The target is Spo0E-like sporulation regulatory protein from Priestia koreensis, and the binder is a nanobody. Residues are numbered sequentially along each chain shown, not by an antibody numbering scheme.

Target sequence: MKLENYQVVRGLEDSYCMSRRELVEKIEETREHMIRLGLEEGLVSNNTIVVSQILDQLLNKLDKISLEH
Starting nanobody, the first template: QVQLVESGGGLVQAGGSLRLSCAASGYTDSISFMGWFRQAPGKEREGVAAMSVGGSITLYADSVKGRFTISRDKGKNTVYLQMDSLKPEDTATYYCAAGIYRRGAGISGHWGQGTQVTVSS

Predicted complex (target, then binder):
Amino acid sequence: MKLENYQVVRGLEDSYCMSRRELVEKIEETREHMIRLGLEEGLVSNNTIVVSQILDQLLNKLDKISLEH
Amino acid sequence: QVQLVESGGGLVQAGGSLRLSCAASGYTDSISFMGWFRQAPGKEREGVAAMSVGGSITLYADSVKGRFTISRDKGKNTVYLQMDSLKPEDTATYYCAAGIYRRGAGISGHWGQGTQVTVSS
């Protein structure tokens, strides 16, 4: 909920408000949402799959931040 | 391939307790979470409880909160479901499940064969 607003704050540009810590927090929240949807709607329900793809994108971003230093 | 083996089901009177176990074996490195689902005759399978492999995330269906507890062995891919204060409506086949998530490969699910829990009134 609140963390989605943080990602929108990307308009602060190059301030690095999207710190590694904040990205890790969003990754863990997204992982929890994936597990919750799996439990509530089915392990391979459409919504569970969509959230797994969002998790992919966040993990890719974490790798890019790590490489950029 | 992942194999899941459940045990601990049985017949119990209302108000009683049972503990289910599920051991995962095979290619378990990609297991992201494990959990329990149940299905009563003529009904759709429903999620009961789930736990991330690291243990930091634990989730329950509203119908079992405060009565059921999911837990795991340290260092093993074995999860348990402690079921207390059992009611006749908890009667179902209980399935262990593992969610497999790998980045770029998507998510898939694996299921055990199920163990019967029967709660008599």

Every structure, contact and outcome described here comes from a structure prediction model; nothing has been measured in an assay.

Step 1 is I57P/I107L. In the template, I57 in CDR2 packs against the target's E32 and I35, and I107 in CDR3 lies against M34, T48, I49 and S52. The pair is predicted to impair binding, so the template stays as it was. P57 keeps E32 but loses I35, while L107 keeps M34, picks up L43 and gives up the other three. The likely reason is this net loss of packing, though the two replacements can't be separated.

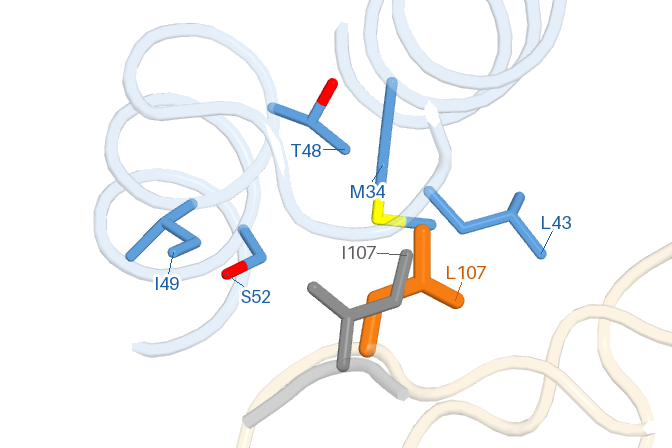
Close-up of I107L, with the old side chain in gray, the new one in orange and the target's M34, L43, T48, I49 and S52 in blue. Each close-up shows one of several predicted models, with close polar atoms joined by dashes; the text goes by what most predictions agree on, which may be fewer bonds.

Step 2 is S32D/I100T/I107V. S32 in CDR1 makes only marginal contact with the target's R31 and M34, I100 in CDR3 has no steady contact, and I107 packs as before. Predicted affinity is essentially unchanged, and the template is kept. D32 now forms a salt bridge with R31, as opposite charges can. V107 packs only on S52, with a hydrogen bond from its own backbone to that residue. Elsewhere, the binder's F33 gains M34, and R103 loses its hydrogen bond to the backbone of the target's L59. Gains and losses may simply offset each other.

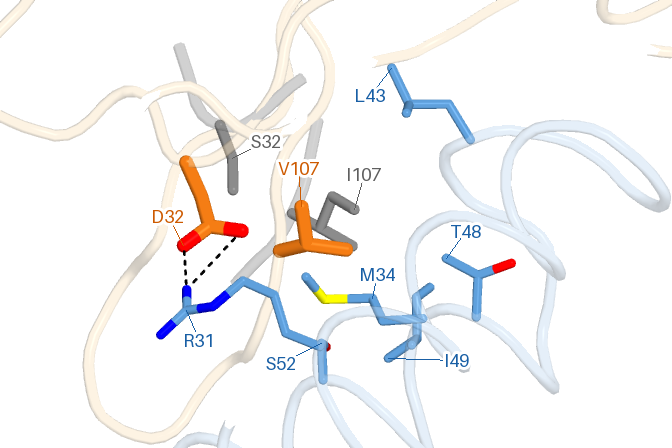
Close-up of I107V and S32D, with the target's R31, M34, L43, T48, I49 and S52.

Step 3 is a single replacement, F33L. F33 sits in CDR1 and packs on the target's I35 and L43. The variant is expected to be a weaker binder, and F33 stays in the template. L33 touches the same two residues, so the list of contacts doesn't explain the drop. One plausible reading is that leucine, smaller and without an aromatic ring, fills the space between them less well.

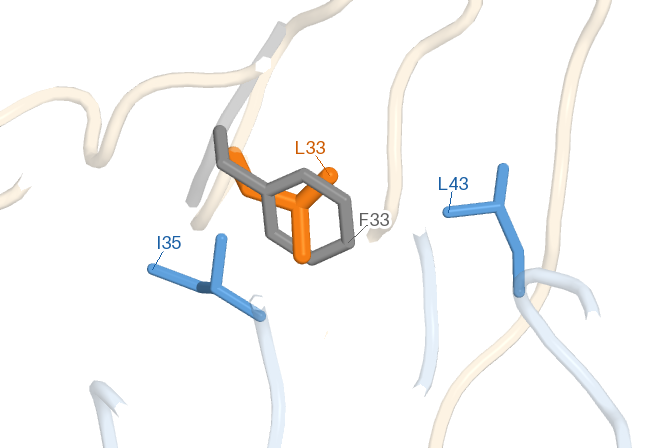
Close-up of F33L against the target's I35 and L43.

Step 4 is I57L/R103Y/I107V. I57 packs on the target's E32 and I35, and I107 on M34, T48, I49 and S52. R103, in CDR3, packs on D56 and L59, hydrogen-bonds through its side chain to the backbone of L59, and forms a salt bridge with D63. Predicted affinity decreases sharply, and the template doesn't change. The model can't place this variant on the target with confidence, so there are no new contacts to read. Nothing here says which of the three replacements is responsible.

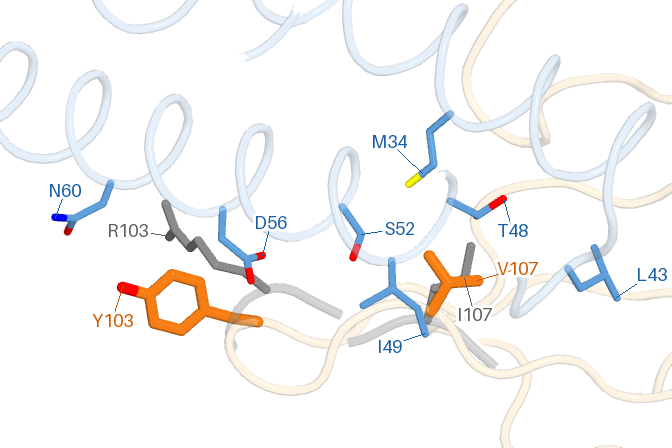
Close-up of I107V and R103Y, with the target's M34, L43, T48, I49, S52, D56 and N60.

Step 5 is Y101A. Y101 in CDR3 packs on the target's M34, S52, L55 and L59, and its side chain hydrogen-bonds to both the backbone and the side chain of D56. Despite that long list, the replacement is predicted to leave binding about where it was; the template is retained. A101 has no steady contact at all. Meanwhile F33 gains M34, the binder's L59 gains E32, and the backbone of I107 hydrogen-bonds to S52, although R103 loses its bond to the backbone of the target's L59. These shifts may compensate for the missing tyrosine. A residue with many contacts isn't necessarily one the prediction depends on.

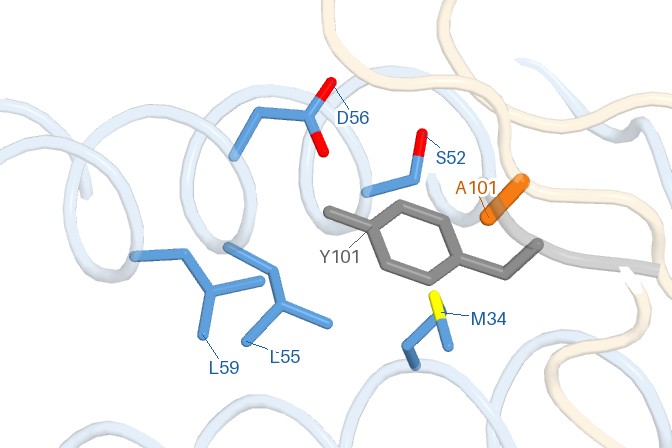
Close-up of Y101A, with the target's M34, S52, L55, D56 and L59.

Step 6 is F33I/L59T. F33 packs on the target's I35 and L43; the binder's L59, in CDR2, packs on I35 and R36. The double variant is expected to be a much weaker binder, and the template carries on unaltered. No reliable placement emerges, so the contacts can't be compared. Both replacements trim nonpolar bulk, and threonine also adds a polar group, which may suit the surface around I35 poorly.

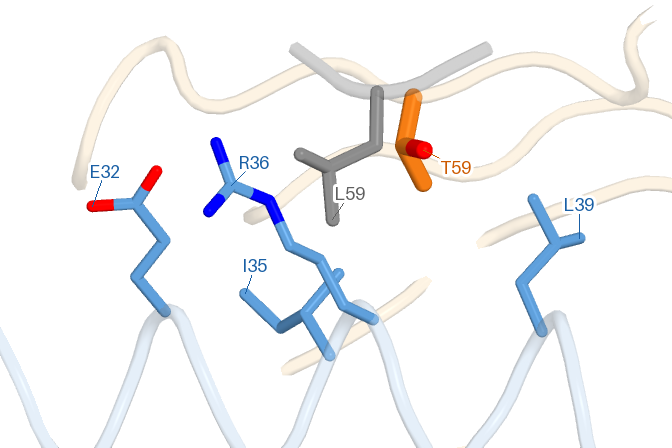
Close-up of L59T, with the target's E32, I35, R36 and L39.

Step 7 is F33I/Y101S/R103I. It alters three residues already met: F33 against the target's I35 and L43; Y101 against M34, S52, L55 and L59, with its hydrogen bonds to D56; and R103 against D56 and L59, with its salt bridge to D63 and its bond to the backbone of L59. Binding is predicted to be greatly impaired, so none of the three is carried forward. Again the model gives no trustworthy arrangement. Removing Y101's side chain was tolerated in step 5, but serine hasn't been tested there alone, and the contacts leave the cause open.

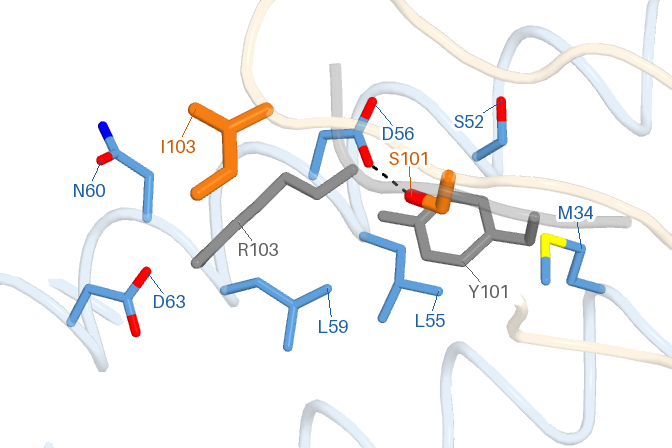
Close-up of Y101S and R103I, with the target's M34, S52, L55, D56, L59, N60 and D63.

Step 8 is A50L. A50, in CDR2, packs on the target's L39. The replacement is predicted to improve binding, and L50 enters the template. The new side chain keeps L39 and reaches I35 as well, while the binder's F37 lets go of L39. Because this is a single replacement, the gain can be assigned to it: a larger nonpolar side chain probably covers more of the nonpolar surface here.

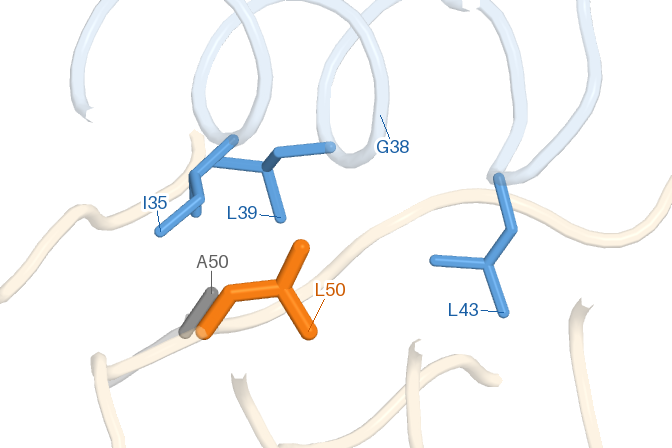
Close-up of A50L, with the target's I35, G38, L39 and L43.

Step 9 is L59Y/A98V/R103N, made on the template that now holds L50. The binder's L59 packs on the target's I35 and R36. A98 in CDR3 only grazes L43. R103 packs on D56 and L59, bonds to the backbone of L59 and pairs with D63. Predicted affinity falls by a wide margin, and the template remains in place. With no dependable pose, the contacts can't say whether one replacement or the combination is at fault.

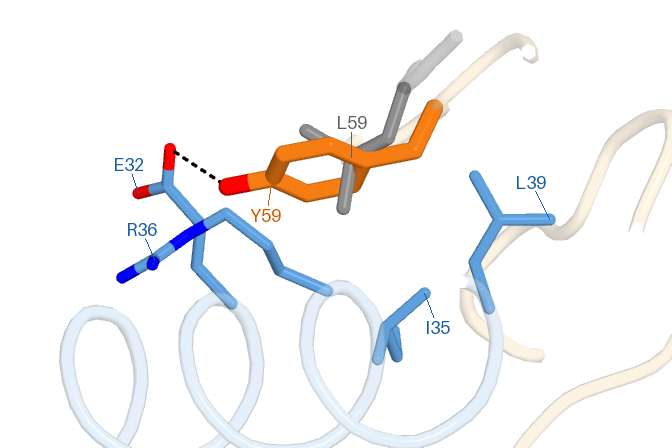
Close-up of L59Y, with the target's E32, I35, R36 and L39.

Step 10 is L50W, which revisits the position changed in step 8. L50 packs on the target's I35 and L39. The variant is expected to bind far more weakly, and L50 is kept. The model finds no convincing placement for it. As this is a single replacement, position 50 is clearly sensitive; tryptophan is much larger than leucine and may be too bulky for the space.

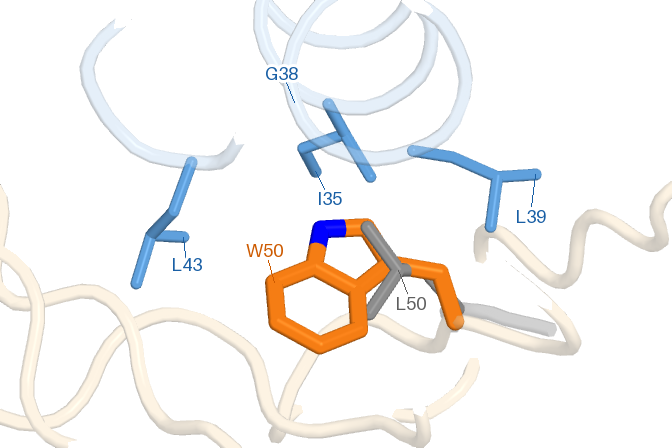
Close-up of L50W, with the target's I35, G38, L39 and L43.

Step 11 is S52R/G104N. The binder's S52, in CDR2, makes slight contact with the target's I35. G104, in CDR3, hydrogen-bonds through its backbone to D56. The pair is expected to enhance affinity, and both replacements join the template. R52 forms a salt bridge with E28 and packs on R31 and I35, though it also brings like charge close to R31. N104 keeps the backbone bond to D56 and adds a hydrogen bond to N60. L50 now also touches G38 and L43. Both new side chains add interactions, so either or both may contribute.

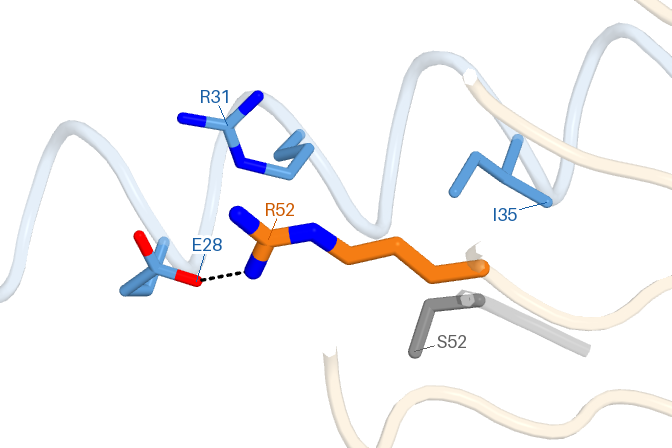
Close-up of S52R, with the target's E28, R31 and I35.

Step 12 is A97M/R103W/I107Y, all in CDR3. A97 packs on the target's L43. R103 packs on D56 and L59, bonds to N60 and to the backbone of L59, and pairs with D63. I107 packs on M34, V44, I49 and S52. The triple variant is predicted to bind far less well, leaving the template untouched. No firm pose is available. All three new side chains are larger than alanine, arginine or isoleucine respectively, so crowding is possible, but the contacts can't confirm it.

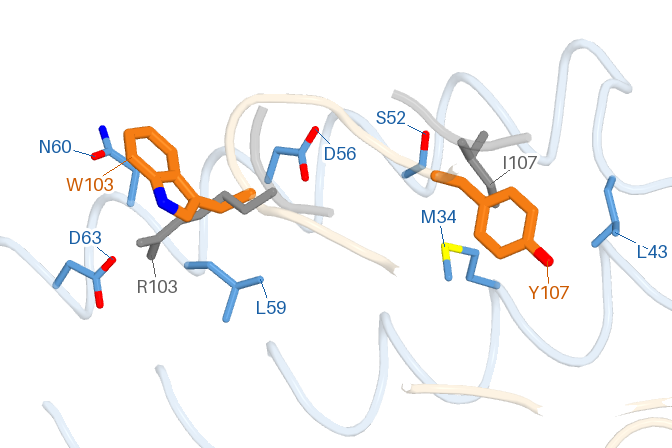
Close-up of R103W and I107Y, with the target's M34, L43, S52, D56, L59, N60 and D63.

Step 13 is F33I/R52S/L59Y. F33 packs on the target's I35 and L43. R52 pairs with E28 and packs on R31 and I35, near R31's like charge. The binder's L59 packs on E32, I35 and R36. Predicted affinity decreases, and the template holds. I33 keeps I35 but not L43, S52 returns to a slight contact with I35, and Y59 keeps I35 and R36 but not E32. L50 also loses L43. The loss of contact at all three positions fits the result, without showing which matters most.

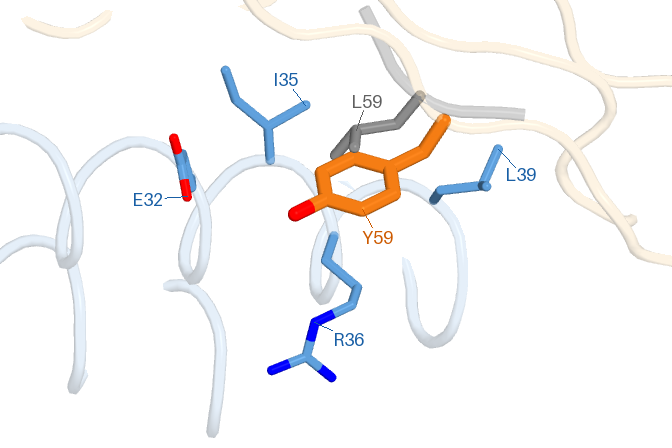
Close-up of L59Y, with the target's E32, I35, R36 and L39.

Step 14 is R52M/G99Q/I107V. R52 has the contacts just described, G99 in CDR3 has no steady contact, and I107 packs on the target's M34, V44, I49 and S52. The trio is expected to be a stronger binder, and all three replacements enter the template. M52 packs on R31, E32 and I35, giving up the salt bridge with E28. The side chain of Q99 hydrogen-bonds to the backbone of L43. V107 trades M34 for T48 and keeps the rest. F37 gains G42, while L50 loses L43 and I57 loses R31 and I35. One possible benefit is that uncharged methionine keeps the packing while removing the like charge beside R31, but the gain belongs to the trio.

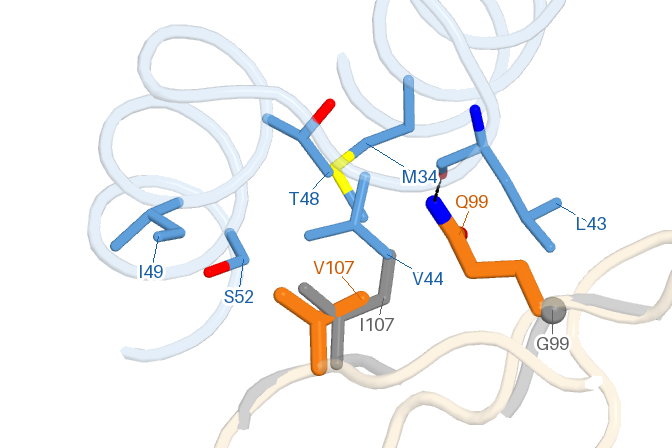
Close-up of I107V and G99Q, with the target's M34, L43, V44, T48, I49 and S52.

Step 15 is M52W/N104K. M52 packs on the target's R31, E32 and I35. N104 packs on D56, bonds to it through its backbone, and hydrogen-bonds to N60. The pair is predicted to impair binding, and the template keeps M52 and N104. W52 holds R31 and I35 but not E32; K104 retains only the backbone bond to D56. The lost contacts, including the bond to N60, are a reasonable explanation, shared between the two positions.

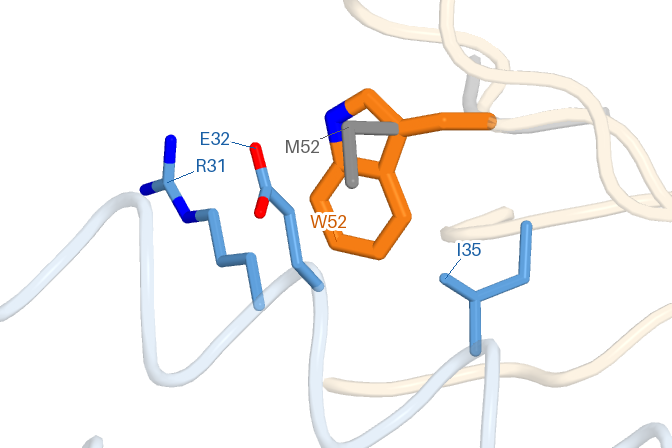
Close-up of M52W, with the target's R31, E32 and I35.

Step 16 is R103I. R103 packs on the target's D56 and L59, hydrogen-bonds to N60 and to the backbone of L59, and forms a salt bridge with D63. Predicted affinity barely moves, and R103 stays. I103 packs on L59 and N60, with every polar interaction gone. Its nonpolar packing may make up for part of that loss. In this template, at least, the arginine's charge doesn't appear decisive.

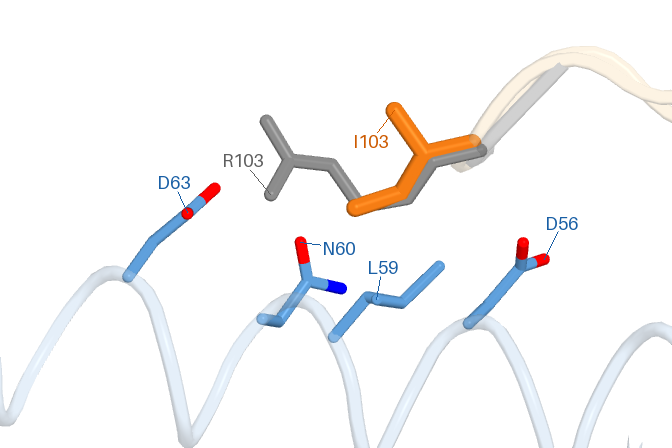
Close-up of R103I, with the target's D56, L59, N60 and D63.

Step 17 is L50A/Q99M/R103Y. L50 packs on the target's I35, G38 and L39, Q99 bonds to the backbone of L43, and R103 has the contacts listed in step 16. The triple variant is expected to have reduced affinity, and the template stands. A50 touches only L39. M99 packs on M34, L43 and T48, and Y103 packs on D56, L59 and N60 with hydrogen bonds to N60 and D63. F33 gains G38 and L39, F37 gains L39, and Y101 loses its bond to the backbone of D56. Shrinking position 50 reverses the helpful replacement of step 8, which may account for the drop, but this trio doesn't isolate it.

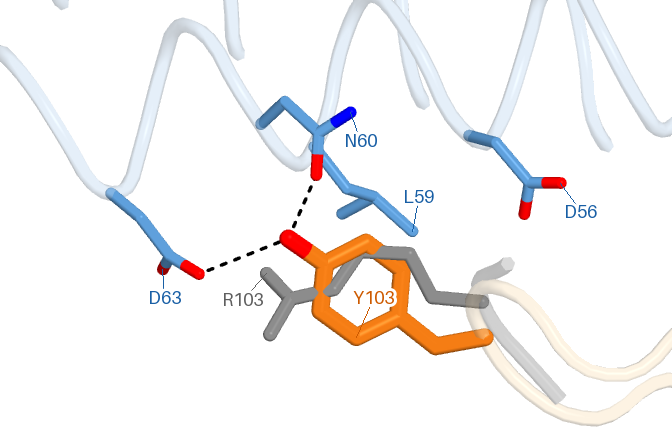
Close-up of R103Y, with the target's D56, L59, N60 and D63.

The overall best design is the template from step 14. It differs from the start by A50L/S52M/G99Q/G104N/I107V and is predicted to bind far more strongly.

Best design: QVQLVESGGGLVQAGGSLRLSCAASGYTDSISFMGWFRQAPGKEREGVALMMVGGSITLYADSVKGRFTISRDKGKNTVYLQMDSLKPEDTATYYCAAQIYRRNAGVSGHWGQGTQVTVSS

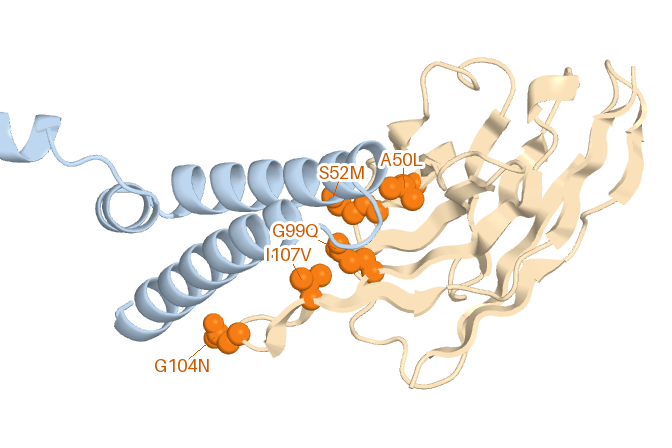
The whole complex, with the target in pale blue, the binder in pale orange and the side chains that differ from the start as orange spheres.

What does this target want from a binder? The predictions favor a nonpolar surface against I35, L39 and L43, with polar contacts around it. Position 50 gives the clearest lesson: a mid-sized nonpolar side chain is favored, since leucine improves on alanine and tryptophan fails badly, each tested alone. Position 33 favors phenylalanine; leucine alone is worse, and isoleucine appears only in weaker combinations. At position 59, leucine is the safe choice, as threonine and tyrosine occur only in combinations that lose. Isoleucine at 57 is likewise best kept, with the same doubt about proline and leucine.

At position 52, a long, flexible side chain that packs on R31 and I35 seems to help. Arginine and then methionine arrive in improved combinations, while serine and tryptophan come with losses. Asparagine at 104, near D56 and N60, and glutamine at 99, beside the backbone of L43, also belong to improved combinations; lysine at 104 and methionine at 99 don't. Valine at 107 is acceptable in the right company, but its results vary with its partners.

Positions 101 and 103 urge caution. Both have rich contacts with the target's D56 and L59, yet Y101A and R103I, each made alone, change little. Keeping the original residues is reasonable, but they aren't the first place to look for gains. What to avoid is oversized side chains at position 50, loss of the aromatic ring at 33, and changing several contact residues at once, which often costs predicted affinity and hides the cause.